A binder for this site on the bacterial putative metal-dependent hydrolase DLM86_02200 faces mixed chemistry. Histidines and aromatic rings lie among loops bearing both positive and negative charges, so the binder must cover nonpolar surface without stranding polar groups.

Target sequence: MDERRYPIGKFVWEGDAPPSRRAAWIDDIAVLPDRLAAAVGGLDEDGLDTPYREGGWTVRQVVHHVADSHMQSYARFKLALTEDNPTIKPYAEGRWALLEDGFRAPVGVSLTLIGALHERWAILLRAMDDADFARTFVHPETGRTLRLDYTLGLYAWHGKHHTAHIASLRERAGL

Starting minibinder, 79 residues: PSLETISKDELRAMLADDEQRREVFRYLVSLFRQVEERGGNVDPEIIQQIKDAFELYLENDQDPGYPAVFAQDFIDRYQ

Predicted starting complex, target first:
Amino acid sequence: MDERRYPIGKFVWEGDAPPSRRAAWIDDIAVLPDRLAAAVGGLDEDGLDTPYREGGWTVRQVVHHVADSHMQSYARFKLALTEDNPTIKPYAEGRWALLEDGFRAPVGVSLTLIGALHERWAILLRAMDDADFARTFVHPETGRTLRLDYTLGLYAWHGKHHTAHIASLRERAGL
Amino acid sequence: PSLETISKDELRAMLADDEQRREVFRYLVSLFRQVEERGGNVDPEIIQQIKDAFELYLENDQDPGYPAVFAQDFIDRYQ
């Protein structure tokens, strides 16, 4: 059960992010669009509308969620780079997944969006120096400040996490 | 609202609804902060109830982002 929820395990923060680890995470961000597109490649509509686990989102919803989630994270990077410790607005990802464009839209729309978004994101990330990665934003539900190096690692994992949801479902279900 | 008076099934039902799940999370954050303020000097049974509630929160979390990491931090920190 936990293996279906966490097919690559949970995100682990080791207390810092040395430059080599940040570079690896940036590469993960850069390759995600191709990896996600490959993960859904060849699925028909029935396959796309299959939940990745009992009670979970469908593959379709997972793809649209990645677009929504990474668009939010990208905006948080821009805010933290241009404002002093701004408070971000969290969003109701479960409710967003039920909106028409998360629940029914063709996956190609979000795959295209993710491609363009991650291209810009990788350009931004590769231009950031140590001081940039130390910048922060506030998550209002916890009151905690989050550094951009931490956020980079979390979202490098997040993309792989959801790609693995799709890949593991296909393996289990012979899709 | 007291974790001692709510059944596991009642809590699970609240966590299945997106709005109630967010409300439960904010409540659990408030409890986490109270434990921190006391330096962890809180009845171990209360600590365990908070840990169990965060575990149920994680079971109902469709998208483990930062709130899930926050929840796991409590579970791992307070033995």
């Amino acid at each position: 059960m936990d293996e279906r929820r966490y097919p690559i395990g949970k995100f682990v923060w080791e207390g810092d992010a040395p430059p080599s680890r940040r570079a690896a995470w940036i590469d993960d961000i850069a390759v995600l669009p191709d990896r996600l597109a490959a993960a859904v490649g060849g699925l028909d509509e029935d396959g796309l509308d299959t939940p990745y686990r009992e009670g979970g989102w469908t593959v379709r919803q997972v793809v649209h969620h990645v677009a929504d989630s990474h668009m939010q994270s990208y905006a948080r990077f821009k805010l933290a780079l241009t404002e002093d410790n701004p408070t971000i607005k969290p969003y109701a990802e479960g409710r967003w997944a039920l909106l028409e464009d998360g629940f029914r839209a063709p996956v190609g729309v979000s795959l295209t969006l993710i491609g363009a978004l991650h291209e810009r994101w990788a350009i931004l990330l590769r231009a950031m120096d140590d001081a940039d990665f130390a910048r922060t934003f506030v998550h209002p539900e916890t009151g905690r400040t989050l550094r951009l190096d931490y956020t980079l690692g979390l979202y490098a994992w997040h993309g792989k996490h959801h790609t693995a949801h799709i890949a593991s479902l296909r393996e289990r279900a012979g899709l | 609202p007291s974790l001692e008076t709510i059944s596991k099934d009642e809590l699970r039902a609240m966590l299945a609804d997106d709005e109630q799940r967010r409300e439960v999370f904010r409540y659990l954050v408030s409890l986490f902060r109270q434990v921190e303020e006391r330096g962890g000097n809180v009845d171990p049974e209360i600590i365990q109830q908070i840990k169990d509630a965060f575990e149920l929160y994680l079971e109902n979390d469709q998208d483990p982002g930062y709130p899930a990491v926050f929840a796991q931090d409590f579970i791992d920190r307070y033995q």

All structures and binding effects here come from computation, and none from experiment. Each round edits the binder and compares the result with the reference, the best design so far.

## Round 1

Q: How would F25->E, E36->R and P64->V change the binder's engagement with the target?

A: Predicted engagement weakens greatly, with no reliable placement. In the reference, binder F25 rests against target E141 and T142, binder E36 pairs with target R144, and binder P64 meets target Y6, W157 and H161. Both new charges could face repulsion, but no single edit can be blamed.

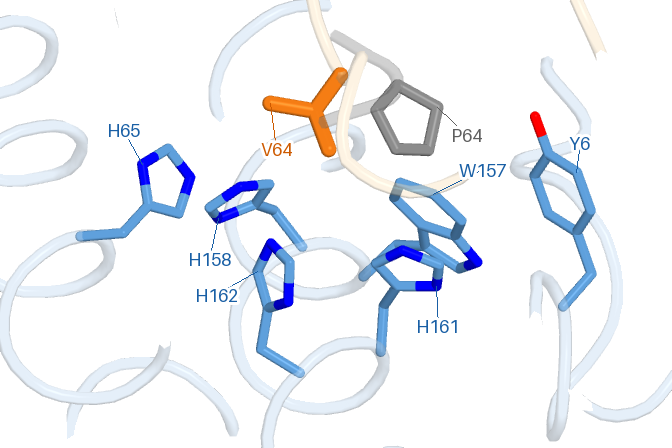
P64->V is overlaid on the earlier pose, old side chain gray and new orange, with target residues including Y6, W157 and H161 in blue. In every panel, a dashed line is a polar contact in that particular model; the text counts only contacts that most of the models share.

## Round 2

Q: Do F25->I, R33->Y and L58->K render the binder less effective?

A: Yes, far less effective in the model, and its position is uncertain. Binder R33 originally hydrogen-bonds to the target's T142 backbone, while binder L58 only grazes target R5 and Y6. Losing that bond or the F25 ring may contribute.

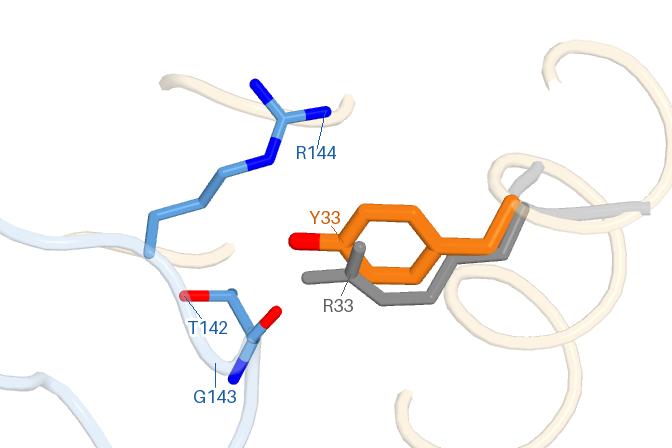
R33->Y is overlaid on the earlier pose beside target T142, G143 and R144.

## Round 3

Q: Is D63->T an edit I'd regret ordering?

A: Probably; predicted binding gets worse. From the binder's loop, D63 hydrogen-bonds to target H65, H158 and H162. Neutral, branched threonine presumably suits these histidines less than a carboxylate does, though its own contacts are unresolved.

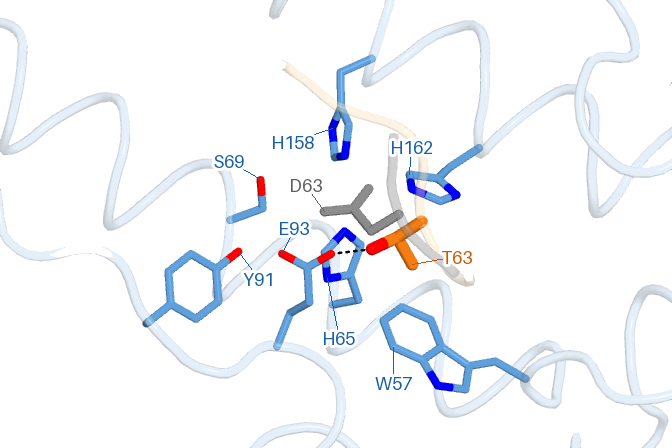
D63->T is shown with target H65, E93, H158 and H162.

## Round 4

Q: Do R22->Y, R33->Y and V69->M confer improved recognition of the target?

A: No, computed recognition worsens sharply, leaving no dependable pose. The binder gives up helix 2 arginines that form a salt bridge with target E141 and a hydrogen bond to target T142. These seem likelier causes than binder V69, which makes only faint contact.

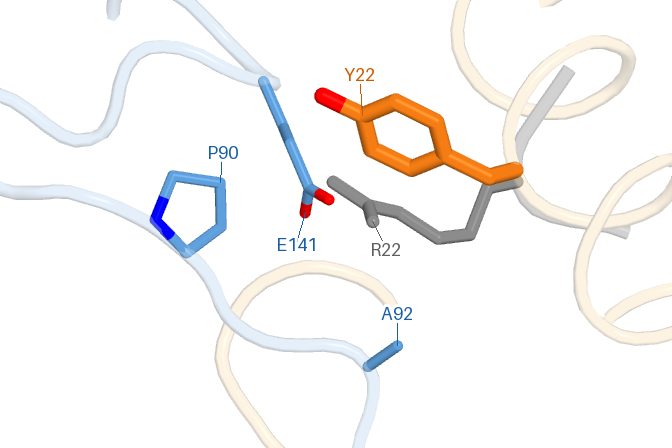
R22->Y is shown with target P90, A92 and E141.

## Round 5

Q: Should I expect E59->I, D61->S and Y66->W to boost binding?

A: No, expect a steep decline. Y66, on binder helix 4, nestles among target H139, T142, R144, L146 and Y150, where tryptophan may be too bulky. Binder E59 bonds through its backbone, and D61 lies near a like charge. Without a trustworthy pose, the explanation stays tentative.

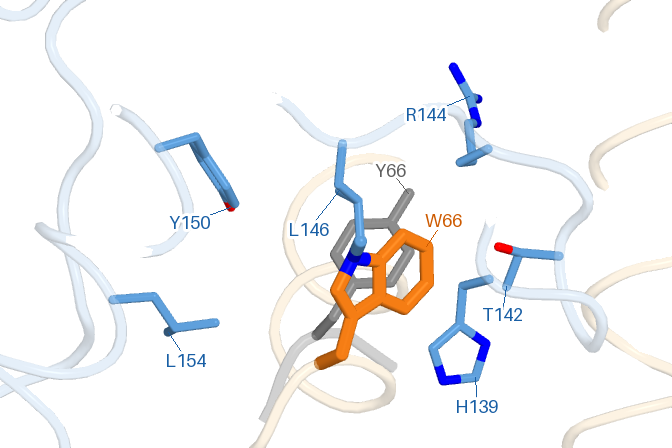
Y66->W is shown among target H139, T142, R144, L146 and Y150.

## Round 6

Q: What does F25->I do to complex formation?

A: Complex formation is predicted to be strongly disfavoured. The new contacts are uncertain, but branched isoleucine probably cannot reproduce the flat face that this helix 2 ring lays against target E141 and T142.

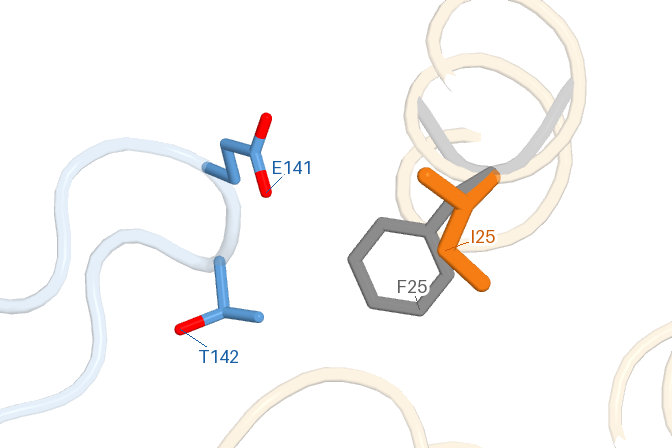
F25->I is overlaid on the earlier pose beside target E141 and T142.

## Round 7

Q: How would F70->S change engagement with the target?

A: Modelled engagement weakens greatly, and the binder finds no settled position. F70, on binder helix 4, covers target T142 and R144. Small, polar serine would likely leave that surface exposed.

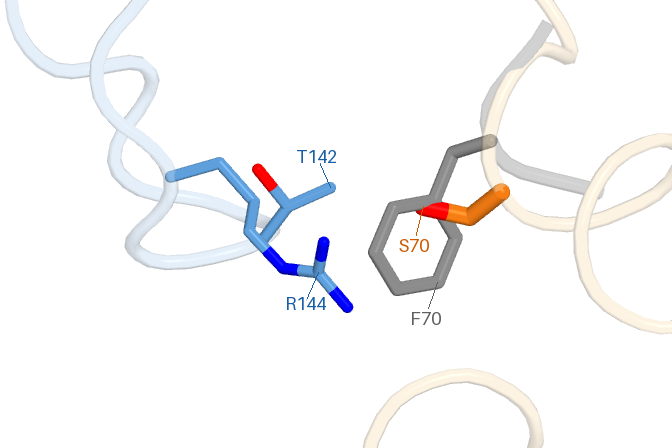
F70->S is overlaid on the earlier pose beside target T142 and R144.

## Round 8

Q: Do D18->S, Y66->L and V69->F make the binder less effective?

A: Yes, it is predicted to be far less effective, with no clear docking arrangement. In the reference, binder D18 leans on target R95, and binder Y66 and V69 both approach target Y150. Moving the ring from position 66 to 69 may spoil the fit, but the effects are not separated.

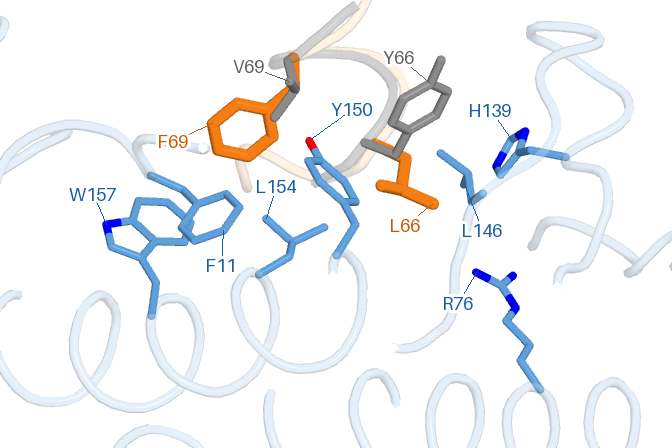
Y66->L and V69->F are shown with target F11, H139, L146, Y150 and L154.

## Round 9

Q: Would I regret ordering F25->V?

A: Probably; computed binding gets much worse, and no credible pose emerges. Valine, like isoleucine, is nonpolar, which suggests that covering target E141 and T142 takes the ring's reach or shape as well.

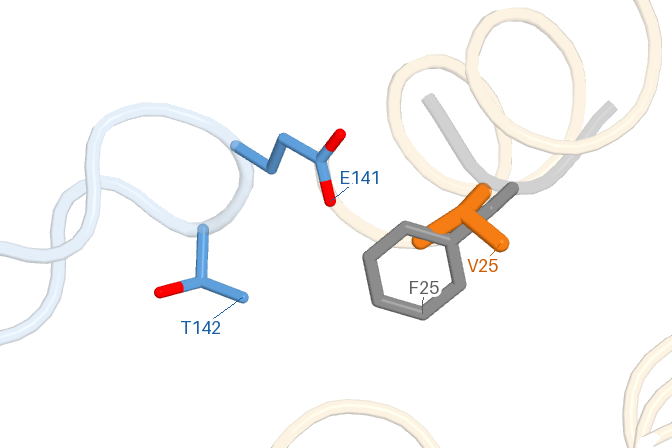
F25->V is shown with target E141 and T142.

## Round 10

Q: Does F70->I improve recognition of the target?

A: No, predicted recognition worsens greatly, and the new contacts cannot be assigned. Since serine also fares badly, target T142 and R144 appear to prefer a broad aromatic face here.

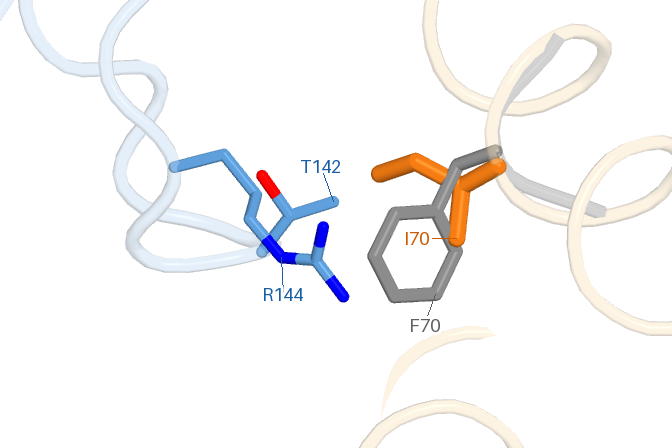
F70->I is overlaid on the earlier pose beside target T142 and R144.

## Round 11

Q: Should I expect P64->G to boost binding?

A: Yes, a large boost is predicted, and this variant becomes the reference. Proline in the binder's loop presses against target Y6, W157 and H161, whereas glycine only brushes target L154, W157, H158 and H161.

Elsewhere, binder R21 gains a salt bridge with target E93, and binder R22 and R26 settle against target A92 and E141, respectively. Some contacts go, including binder D63's with target W57. Glycine's small size and backbone freedom may let the whole binder seat better.

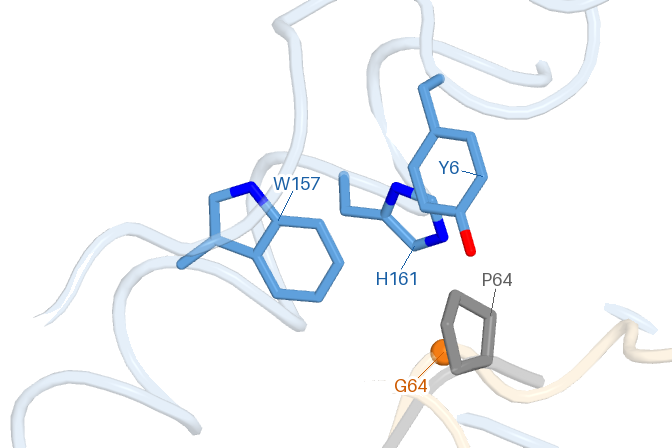
P64->G is shown with target Y6, W157 and H161.

## Round 12

Q: What do E59->D, D61->T and Q62->E do to complex formation?

A: It is predicted to be disfavoured. Binder Q62 hydrogen-bonds to the backbone of target G55 and W57; glutamate instead bonds to target Y52 and pairs with R53. The binder backbone at 59 and 61 switches from target R53 to R5, and binder R21 loses its salt bridge. The new charge pair apparently cannot repay this rearrangement.

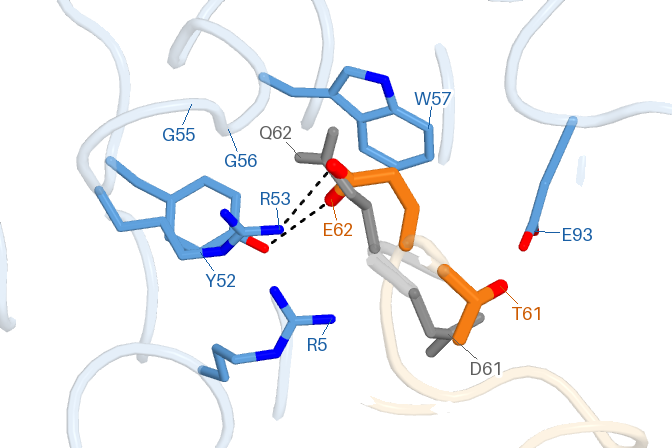
Q62->E and D61->T are shown with target R5, Y52, R53, G55 and W57.

## Round 13

Q: How would D61->Q, D63->Q and V69->L change engagement?

A: Predicted engagement weakens greatly. Binder Q61 bonds to target Y6 in place of R53, and binder L69 meets target F11 and L154. Binder Q63 bonds to target Y91 but lacks aspartate's side-chain bonds to target H65 and H158. That loss is a plausible cause given round 3, although binder R21's salt bridge also disappears.

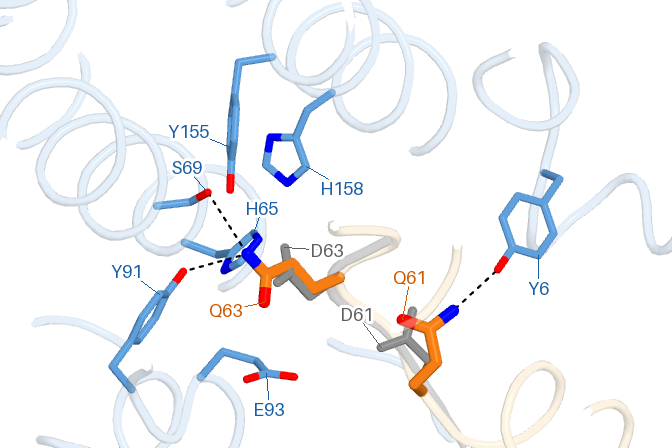
D63->Q and D61->Q are shown with target Y6, H65, Y91, E93 and H158.

## Round 14

Q: Does D61->V render the binder less effective?

A: Yes, less effective by prediction. Valine removes a like charge near target E93 and keeps the loop's backbone bond to target R53. However, binder R21 loses its bridge to target E93, and binder D63 its backbone bond to target H158. These losses may outweigh hydrogen bonds gained elsewhere.

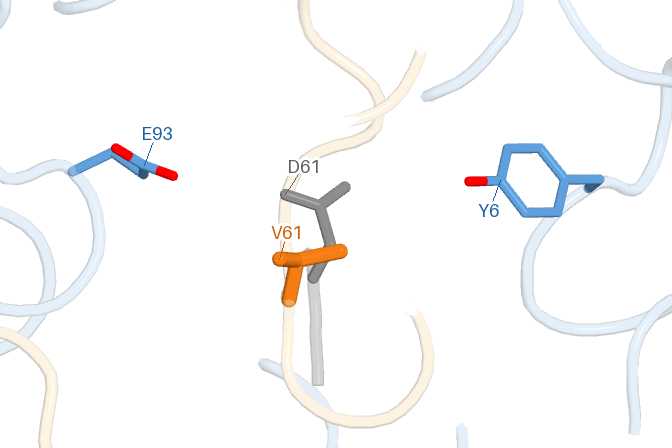
D61->V is shown with target Y6 and E93.

## Round 15

Q: Is N60->A an edit I'd regret ordering?

A: No, predicted binding improves, and the edit joins P64->G in the reference. N60, on binder helix 3, has no lasting target contact, and alanine merely skims target R53. Hydrogen bonds to target R5 and G55 are lost, so the contacts do not explain the gain. Alanine's preference for helices might.

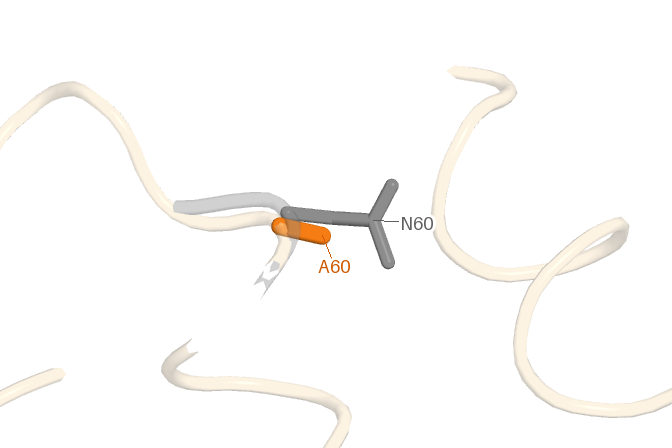
N60->A is shown with no target residue near enough to draw.

## Round 16

Q: Do V29->A, V69->S and Q72->W confer improved recognition?

A: Yes, computed recognition improves, and all three edits enter the reference. On binder helix 4, Q72 contacts only target K10, while tryptophan spreads across target M1, Y6 and K10 and hydrogen-bonds to Y6 instead. Binder A29 still meets target T142, binder S69 stays peripheral, and binder D73 gains a salt bridge with target R144. The larger ring may help, but no variant isolates it.

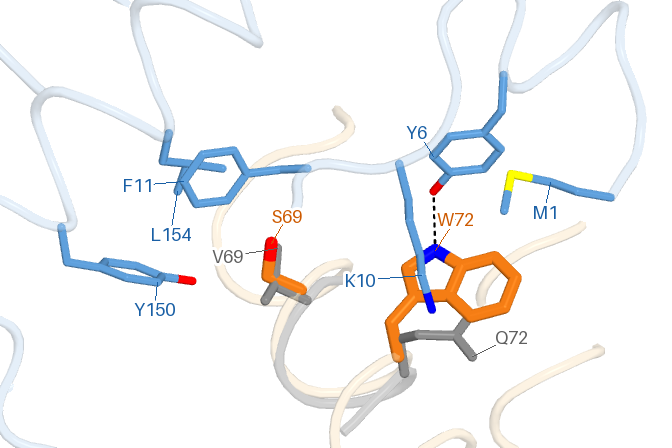
Q72->W and V69->S are shown with target M1, Y6, K10, F11, Y150 and L154.

## What this target wants

The best design overall comes from round 16. It carries V29->A, N60->A, P64->G, V69->S and Q72->W, and is predicted to bind far better than the start.

Final sequence: PSLETISKDELRAMLADDEQRREVFRYLASLFRQVEERGGNVDPEIIQQIKDAFELYLEADQDGGYPASFAWDFIDRYQ

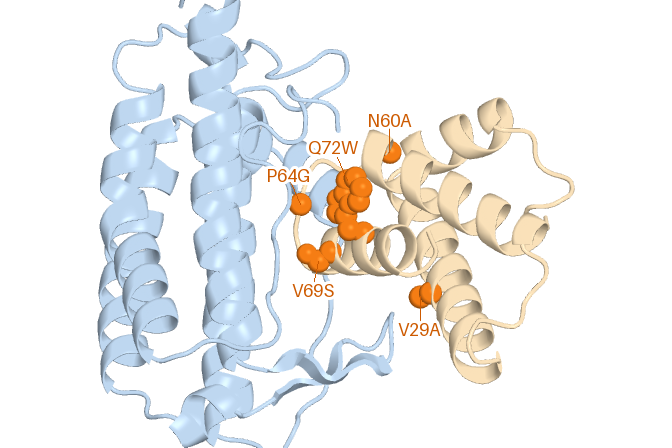
The whole complex shows the target in pale blue and the binder in pale orange, with side chains that differ from the start as orange spheres.

The predictions favour aromatic binder residues around the target's E141 to R144 stretch: phenylalanine at 25 and 70 and, on evidence from combined edits only, tyrosine at 66. Charge pairs surround them, with binder R22 and R26 meeting target E141, binder E36 and D73 meeting target R144, and, farther off, binder R21 meeting target E93.

In the binder's loop, they favour aspartate at 63 for the target histidines, glycine at 64 and aspartate at 61, with weaker support for glutamine at 62. Alanine suits position 60, and tryptophan at 72 is favoured together with A29 and S69. The predictions argue against shrinking either phenylalanine, neutralizing D63, or assuming that removing a like charge or adding a contact must help.